The starting design is a 64-residue minibinder modelled against an SCP2 domain-containing protein from Chitinophaga. It lies with two helices and their connecting loop across a largely helical face of the target.

Target sequence: MTKTLYYPFMDTLMYAFPPTFKDVPANEGTVVSMIITTDIGGRWNIIRDVHNWTLDKQPDIRADASITLDPVTAWKLFSKSWHLADVTDKVTINGNVQLGEQALKMVSVMA

Starting binder sequence: NNLSPEEREMLVEFLKIIKKILKEYKGYPETRRKVIEHVERILRILGFSDEEIEKIISEFRKLQ

The predicted pose of the binder on its target:
Amino acid sequence: MTKTLYYPFMDTLMYAFPPTFKDVPANEGTVVSMIITTDIGGRWNIIRDVHNWTLDKQPDIRADASITLDPVTAWKLFSKSWHLADVTDKVTINGNVQLGEQALKMVSVMA
Amino acid sequence: NNLSPEEREMLVEFLKIIKKILKEYKGYPETRRKVIEHVERILRILGFSDEEIEKIISEFRKLQ
């Protein structure tokens, strides 16, 4: 999978990130990040406003929670080719566990 | 278009997911337009003509 094709697909799919958190309470300024590793990946953040979560692509923002996974795992989860329960060792949650687990639900909501 | 079998499979799955994303943004026309613009750009990268792109995009516009 090349950067030319992979990144545009994943960048578009990240519009699923804010609605995944629509019912999640958080203090204004809370940040949750999804990190797809290697040079074909990227970093996507959602930032809590007073009422909403806003998609953001700042590379160096400090996150209250982040999930990290490789490009193959990210695509396979989004496409429902893999089940999260079978690949928990391929996903890393840092920071707030509840927020990180909510971010992983993005793949379930989309599938 | 000159899609490899892998690229074709990825595109099919991608478009299915985009339909679900657009449902989450029902009532949010600015965000829906942005998503559709991303899809349009991807189709151009994959070598689709303006006519082919309009056919696909018109289906997404009807999902409002």

The binder's first helix sets Met10, Phe14, Ile17 and Ile21 against a hydrophobic stretch that includes target Phe9, Leu13, Trp75 and Met110. The loop and second helix cover target Tyr15 and reach back to target Leu5. All structures and binding effects here come from computation, not experiment.

Each round alters the parent sequence, meaning the best design up to that point. Residues belong to the binder unless marked as the target's.

## Round 1: position 24

Glu24 touches target Pro19 and forms a salt bridge with target Lys22. Would Glu24→Ile make the binder better?

Probably, yes: predicted binding improves, and this becomes the parent sequence. Ile24 keeps target Pro19 and adds target Val109. The salt bridge seems dispensable, and an acidic side chain may suit these nonpolar neighbours poorly.

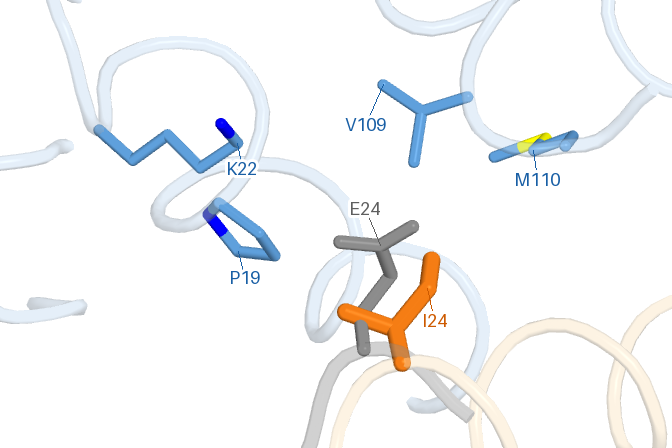
Glu24→Ile near target Pro19, Lys22 and Val109, with the old side chain gray, the new one orange and target residues blue. Dashes in these pictures mark polar contacts in a single prediction; only those that persist from model to model count as bonds in the text.

## Round 2: positions 28, 38 and 39

His38 rests against target Thr12 and Tyr15, while Tyr28 and Val39 have no lasting contact. What do Tyr28→Phe, His38→Ser and Val39→Ile do for target engagement?

Probably little: predicted engagement holds, and the parent sequence stays. Phe28 reaches target Pro19 and Lys22, Ser38 hydrogen-bonds to target Thr12, and Ile39 grazes it. Lost contacts at Ile17, Ile18 and Ile21 may offset these gains.

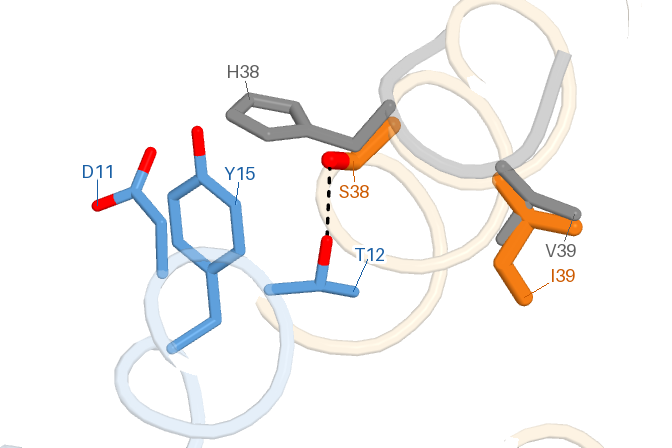
His38→Ser and Val39→Ile near target Asp11, Thr12 and Tyr15.

## Round 3: positions 6, 10 and 34

Met10 lies against target Met1, Phe9 and Trp75, Lys34 skims target Tyr15, and Glu6 has no regular partner. Do Glu6→Arg, Met10→Phe and Lys34→Arg sacrifice binding strength?

Yes, predicted strength falls, and the changes are dropped. The arginines add no contacts, and Phe10 loses target Phe9. A rigid ring may fit here less well than flexible methionine, though its effect is not isolated.

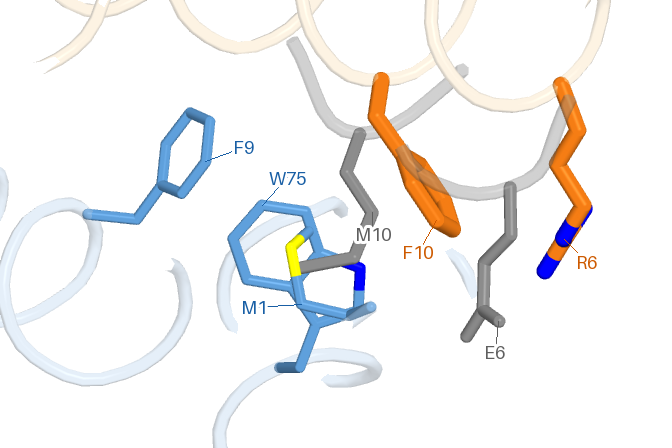
Met10→Phe and Glu6→Arg near target Met1, Phe9 and Trp75.

## Round 4: position 23

Lys23, on the first helix, makes no stable target contact. Does the Lys23→Phe variant bind more tightly than the parent sequence?

No, it is predicted to bind about as tightly, and is not kept. Phe23 also finds no partner, so this position seems to lie outside the interface.

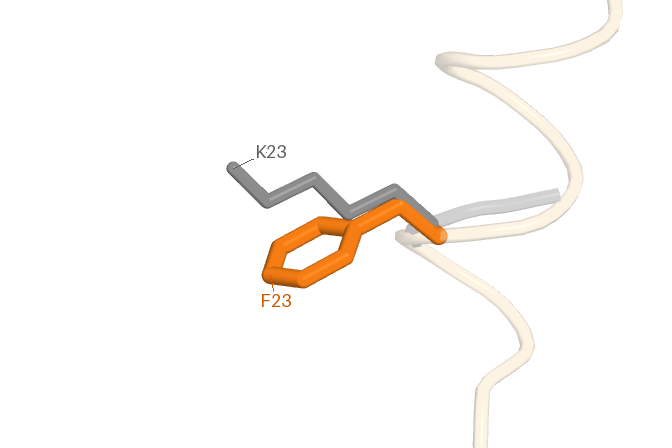
Lys23→Phe, with no target residue close enough to be drawn.

## Round 5: position 14

Phe14 nestles among target Phe9, Thr12 and Leu13. Would Phe14→Met improve the binder?

Probably not; the prediction is worse, so Phe14 stays. Met14 holds target Phe9 and Leu13 but loses Thr12. Although hydrophobic, it likely fills less of this surface than the broad ring.

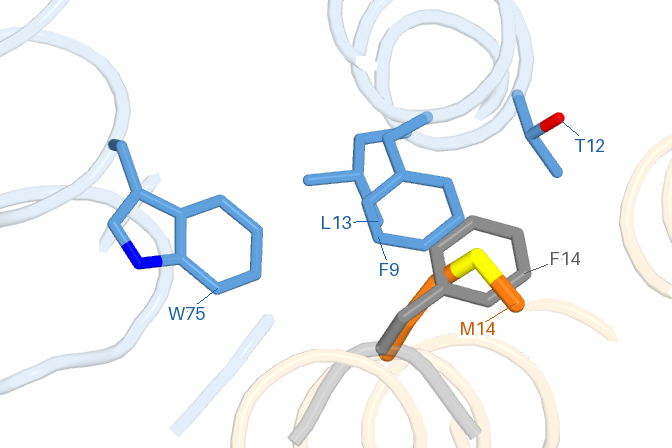
Phe14→Met among target Phe9, Thr12, Leu13 and Trp75.

## Round 6: position 6

Glu6, early in the first helix, has no lasting hold on the target. How would Glu6→Trp affect engagement?

Engagement is predicted to weaken, and the change is dropped. Trp6 gains a contact with target Met1, so the contacts do not explain the decline.

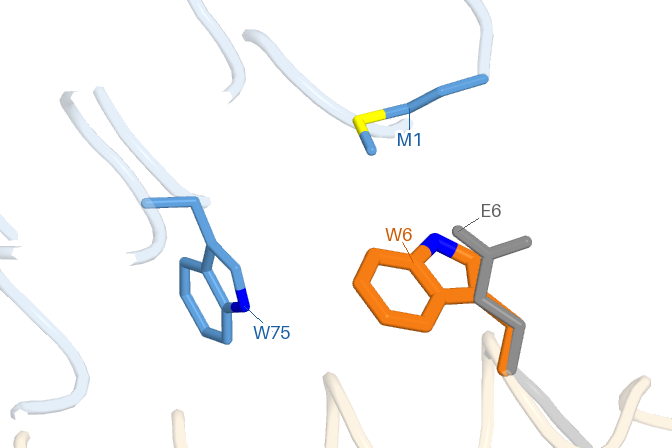
Glu6→Trp near target Met1 and Trp75.

## Round 7: positions 10, 18 and 38

Met10 meets target Met1, Phe9 and Trp75. Ile18 and His38 both touch target Thr12, and His38 also meets target Tyr15. Do Met10→Trp, Ile18→Thr and His38→Ser cost binding strength?

Yes, modelled strength drops, and none is kept. Trp10 loses target Met1, Thr18 only brushes target Thr12, and Ser38 loses target Tyr15. Thinner packing may be responsible, but no single change can be blamed.

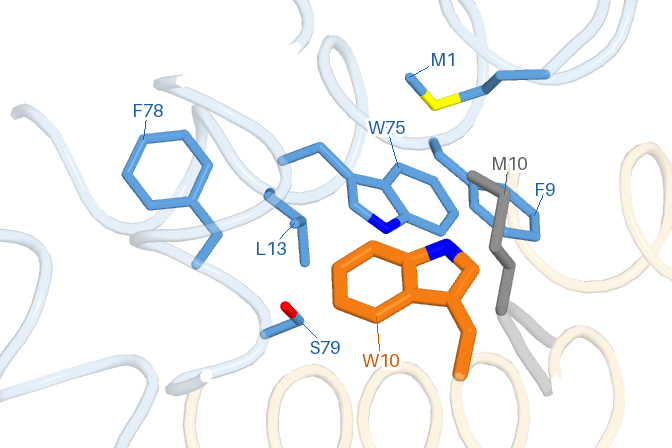
Met10→Trp near target Met1, Phe9 and Trp75.

## Round 8: position 14

The ring of Phe14 spans target Phe9, Thr12 and Leu13. Does the Phe14→Thr variant bind more tightly than the parent sequence?

No, less tightly by prediction, so it is discarded. Thr14 reaches only target Phe9. A short, partly polar side chain probably leaves this hydrophobic patch underfilled.

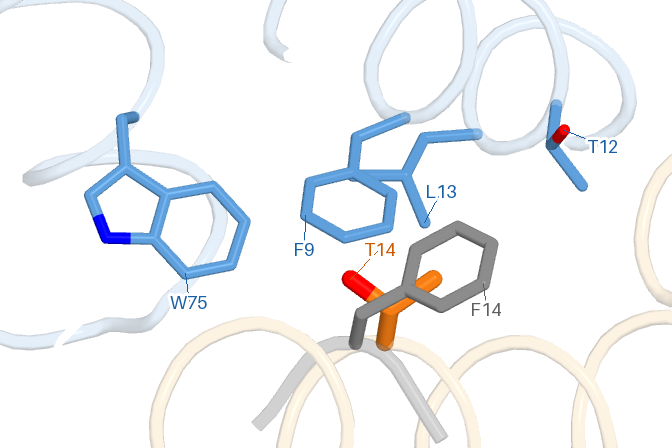
Phe14→Thr among target Phe9, Thr12, Leu13 and Trp75.

## Round 9: position 20

Lys20 hydrogen-bonds to the backbone of target Met110 and Ala111, at the chain's end. Would Lys20→Tyr make a better binder?

Probably not; it looks worse in the model, and Lys20 stays. Tyr20 leans on both residues but bonds to neither. Backbone oxygens in this region may prefer a flexible, positively charged donor.

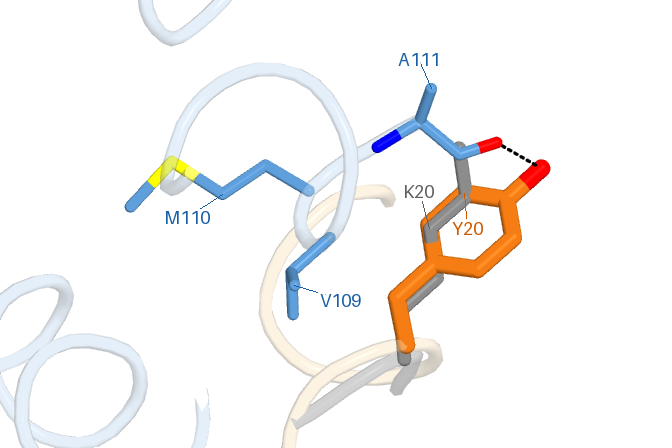
Lys20→Tyr beside target Val109, Met110 and Ala111.

## Round 10: position 13

Glu13 lies against target Trp75. What follows for engagement from Glu13→Val?

Probably no change: the prediction is level, and the parent sequence stands. Val13 keeps target Trp75 and adds Ser79, suggesting that this contact does not need a charge.

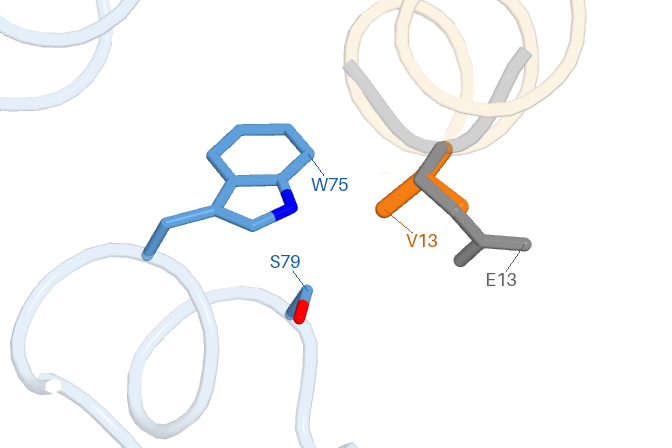
Glu13→Val beside target Trp75 and Ser79.

## Round 11: positions 6, 25 and 34

In the loop, Tyr25 touches target Tyr15 and Pro19 and hydrogen-bonds to the former's backbone. Lys34 grazes target Tyr15, and Glu6 is unengaged. Do Glu6→Met, Tyr25→Ile and Lys34→Val sacrifice strength?

Yes, computed strength declines, and all are dropped. Met6 finds no partner, Val34 settles against target Tyr15, and Ile25 retains only target Pro19. Losing the loop's ring may matter, though it is not tested alone.

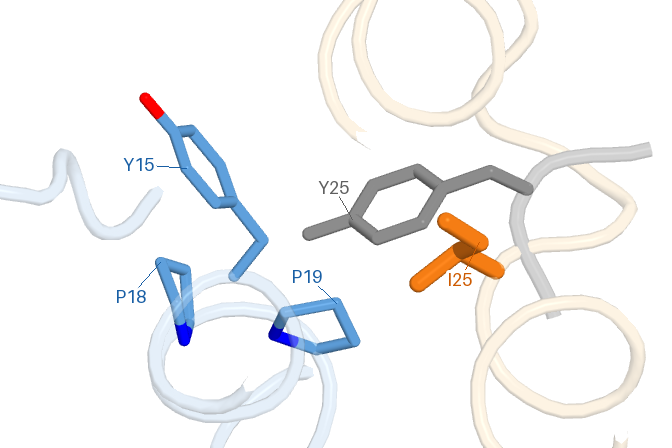
Tyr25→Ile near target Tyr15, Pro18 and Pro19.

## Round 12: positions 18, 20 and 21

Ile18 touches target Thr12, Lys20 bonds to the target's terminal backbone, and Ile21 meets target Leu13 and Ala16. Do Ile18→Val, Lys20→Arg and Ile21→Val give tighter binding?

No, predicted binding is about as tight, and the parent sequence remains. Val18 grazes target Leu13, Val21 meets target Met110, and Arg20 approaches the like-charged target Lys80. Ile17 gains target Trp75 and Phe78, perhaps balancing the lost hydrogen bonds.

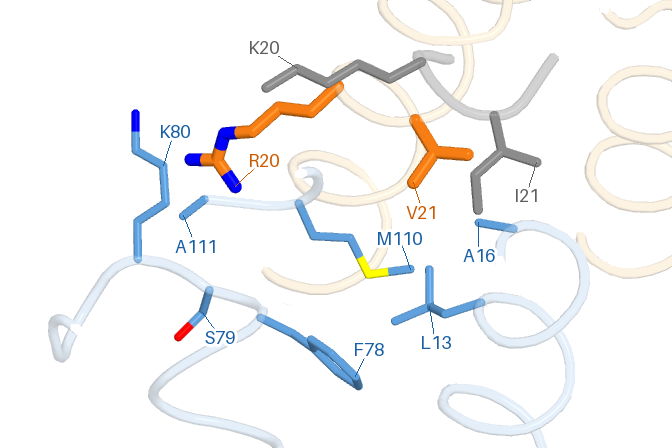
Lys20→Arg and Ile21→Val near target Leu13, Ala16, Lys80 and Met110.

## Round 13: position 45

Ile45, on the second helix, just reaches target Thr4. Would Ile45→Met make the binder better?

Probably not; it looks unchanged in the prediction and is not adopted. Met45 makes fuller contact with target Thr4, but this edge of the interface appears to contribute little.

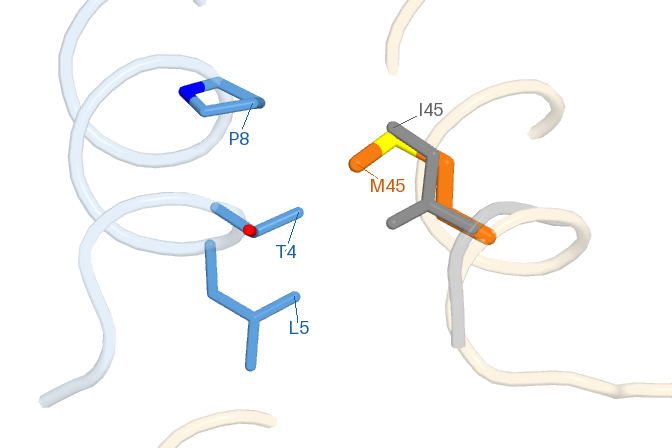
Ile45→Met near target Thr4, Leu5 and Pro8.

## Round 14: positions 25, 38 and 41

Tyr25 touches target Pro19 and bonds to target Tyr15, His38 meets target Thr12 and Tyr15, and Arg41 is unengaged. How do Tyr25→Phe, His38→Tyr and Arg41→Phe affect engagement?

Modelled engagement weakens, so they are dropped. Phe25 keeps its packing without the hydrogen bond, and Phe41 finds no partner. Tyr38 leaves target Tyr15, touching target Pro8 and Thr12 and bonding to target Asp11. With contacts both gained and lost, the cause is unclear.

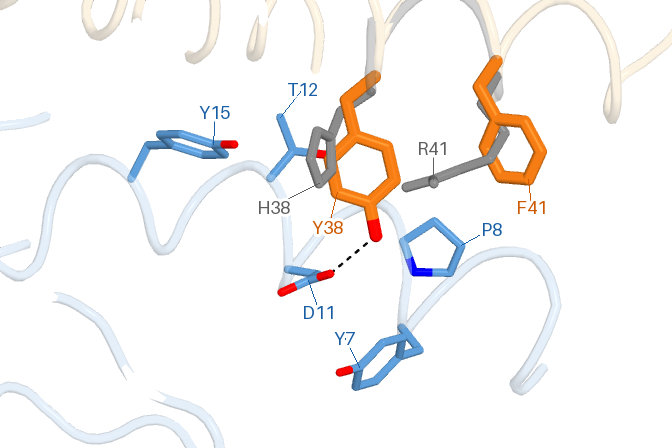
His38→Tyr and Arg41→Phe near target Pro8, Asp11, Thr12 and Tyr15.

## Round 15: positions 18, 25 and 38

Ile18 and His38 adjoin target Thr12, while Tyr25 and His38 flank target Tyr15. Do Ile18→Val, Tyr25→Phe and His38→Gly give up binding strength?

No, predicted strength is preserved, though the parent sequence stays. Val18 and Gly38 make only glancing contacts, and Phe25 shifts onto target Ala16, Pro19 and Thr20. New contacts from Ile17 to target Phe78 and Ser79 may compensate for less cover over target Tyr15.

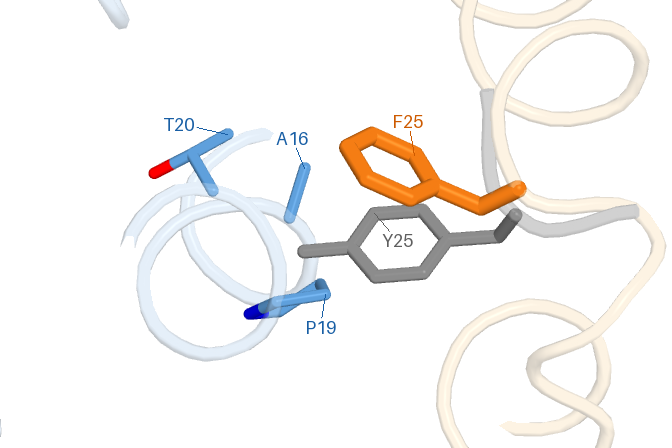
Tyr25→Phe near target Ala16, Pro19 and Thr20, with the old binder laid onto the new pose.

## Round 16: positions 6, 17 and 34

Ile17 sits against target Leu13 and Met110, Lys34 skims target Tyr15, and Glu6 is unengaged. Does the variant with Glu6→Gln, Ile17→Pro and Lys34→Phe bind more tightly?

No, just as tightly by prediction, and it is not kept. Pro17 retains both partners, Gln6 meets target Met1, and Phe34 rests on target Tyr15. Proline usually strains a helix, so gains elsewhere, including a salt bridge from Glu9 to target Lys76, may mask a cost.

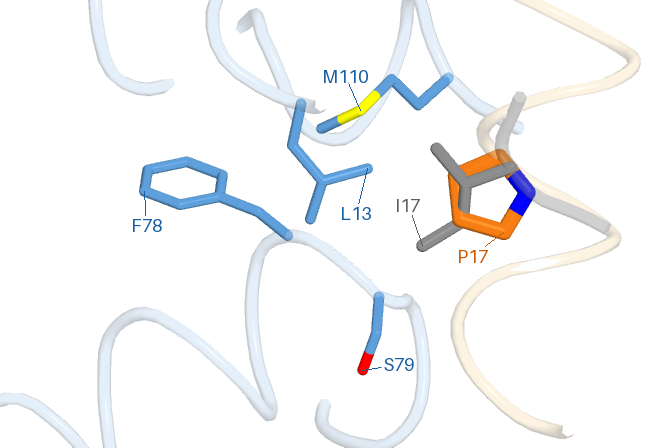
Ile17→Pro near target Leu13, Phe78, Ser79 and Met110.

## Round 17: positions 20, 24 and 35

Lys20 bonds to the target's terminal backbone, Ile24 touches target Pro19 and Val109, and Val35 meets target Tyr15. Would Lys20→Arg, Ile24→Lys and Val35→Ile improve the binder?

Probably, yes: predicted binding improves, and all three enter the parent sequence. Arg20 lies against target Lys80, Lys24 has no lasting partner, and Ile35 stays on target Tyr15. Met10 gains target Tyr6 and Ile17 gains target Trp75, hinting at a better-seated helix. Similar gains accompany no improvement in round 12, however, so the contacts leave the cause open.

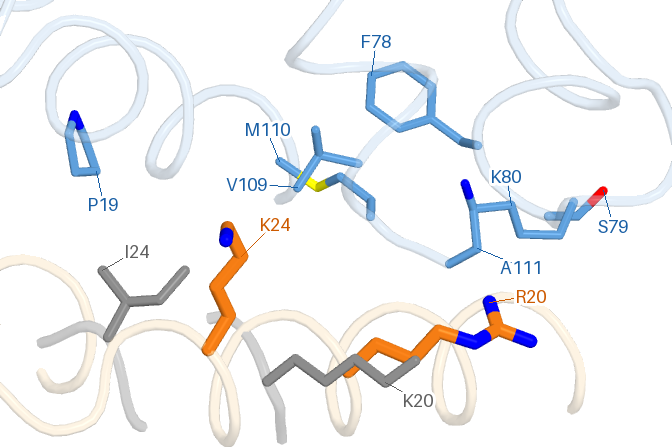
Lys20→Arg and Ile24→Lys near target Pro19, Lys80, Val109 and Met110.

## Round 18: positions 38, 45 and 46

His38 now touches target Thr12 and hydrogen-bonds to target Tyr15. Ile45 is unengaged, and Leu46 rests on target Leu5. What do His38→Ser, Ile45→Ala and Leu46→Asn do for engagement?

Engagement is predicted to strengthen, and all three are carried forward. Ser38 hydrogen-bonds to target Thr12, Ala45 stays clear, and Asn46 only brushes target Leu5. The small hydroxyl side chain may suit threonine, but Ser38 also appears in level and weaker variants, so credit stays with the combination.

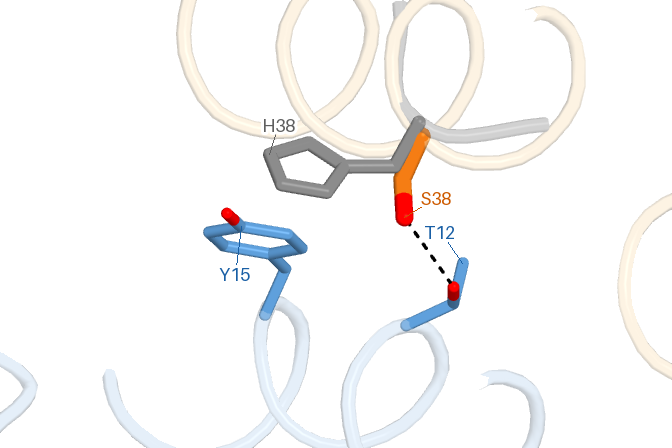
His38→Ser beside target Thr12 and Tyr15.

## Round 19: position 14

Phe14 still covers target Phe9, Thr12 and Leu13. Does Phe14→Asn sacrifice binding strength?

Yes, the predicted loss is large, and Phe14 stays. Asn14 touches only target Phe9, and Met10 loses target Phe9 and Trp75. A small polar amide likely fails to fill the hydrophobic patch and unsettles the neighbouring packing.

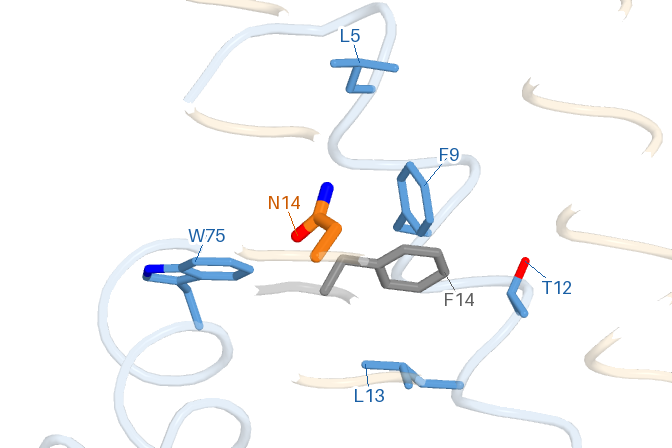
Phe14→Asn among target Phe9, Thr12, Leu13 and Trp75.

## The resulting design

The best design overall comes from round 18 and is predicted to bind far better than the start, with a confidently modelled interface. Its net changes are Lys20→Arg, Glu24→Lys, Val35→Ile, His38→Ser, Ile45→Ala and Leu46→Asn.

Final binder sequence: NNLSPEEREMLVEFLKIIKRILKKYKGYPETRRKIIESVERILRANGFSDEEIEKIISEFRKLQ

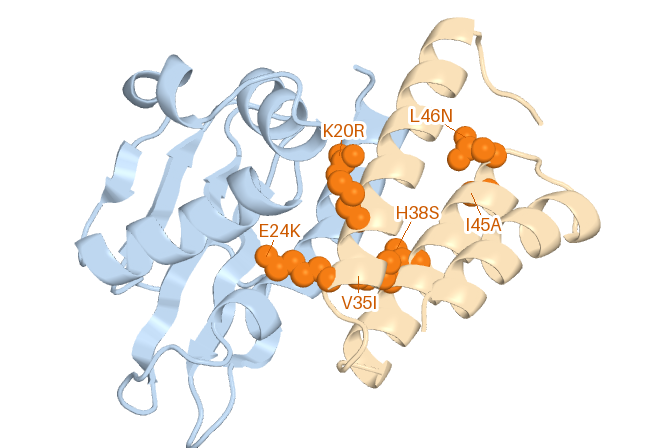
The whole final complex, with the target pale blue, the binder pale orange and side chains that differ from the start as orange spheres.

## What this target wants

The predictions favor a hydrophobic first helix centred on Phe14, whose ring covers target Phe9, Thr12 and Leu13 and outperforms methionine, threonine and asparagine. Beside it, flexible Met10 meets target Phe9 and Trp75, Ile17 reaches target Leu13 and Phe78, and Ile21 meets target Met110. Position 20 appears to suit a long, basic donor; the final Arg20 bonds to the backbone of target Phe78.

Further along, the modelled interface uses the ring of Tyr25 at target Pro19, nonpolar Ile35 at target Tyr15, small polar Ser38 at target Thr12, and Ile42 at target Pro8 and Phe9. The evidence for these is less direct, as none is varied alone.

The predictions argue against smaller or polar residues at 14, tyrosine at 20, tryptophan at 6, glutamate at 24 and, more tentatively, aromatic rings at 10. Added hydrophobic bulk at 23 or a longer side chain at 45 brings no predicted benefit.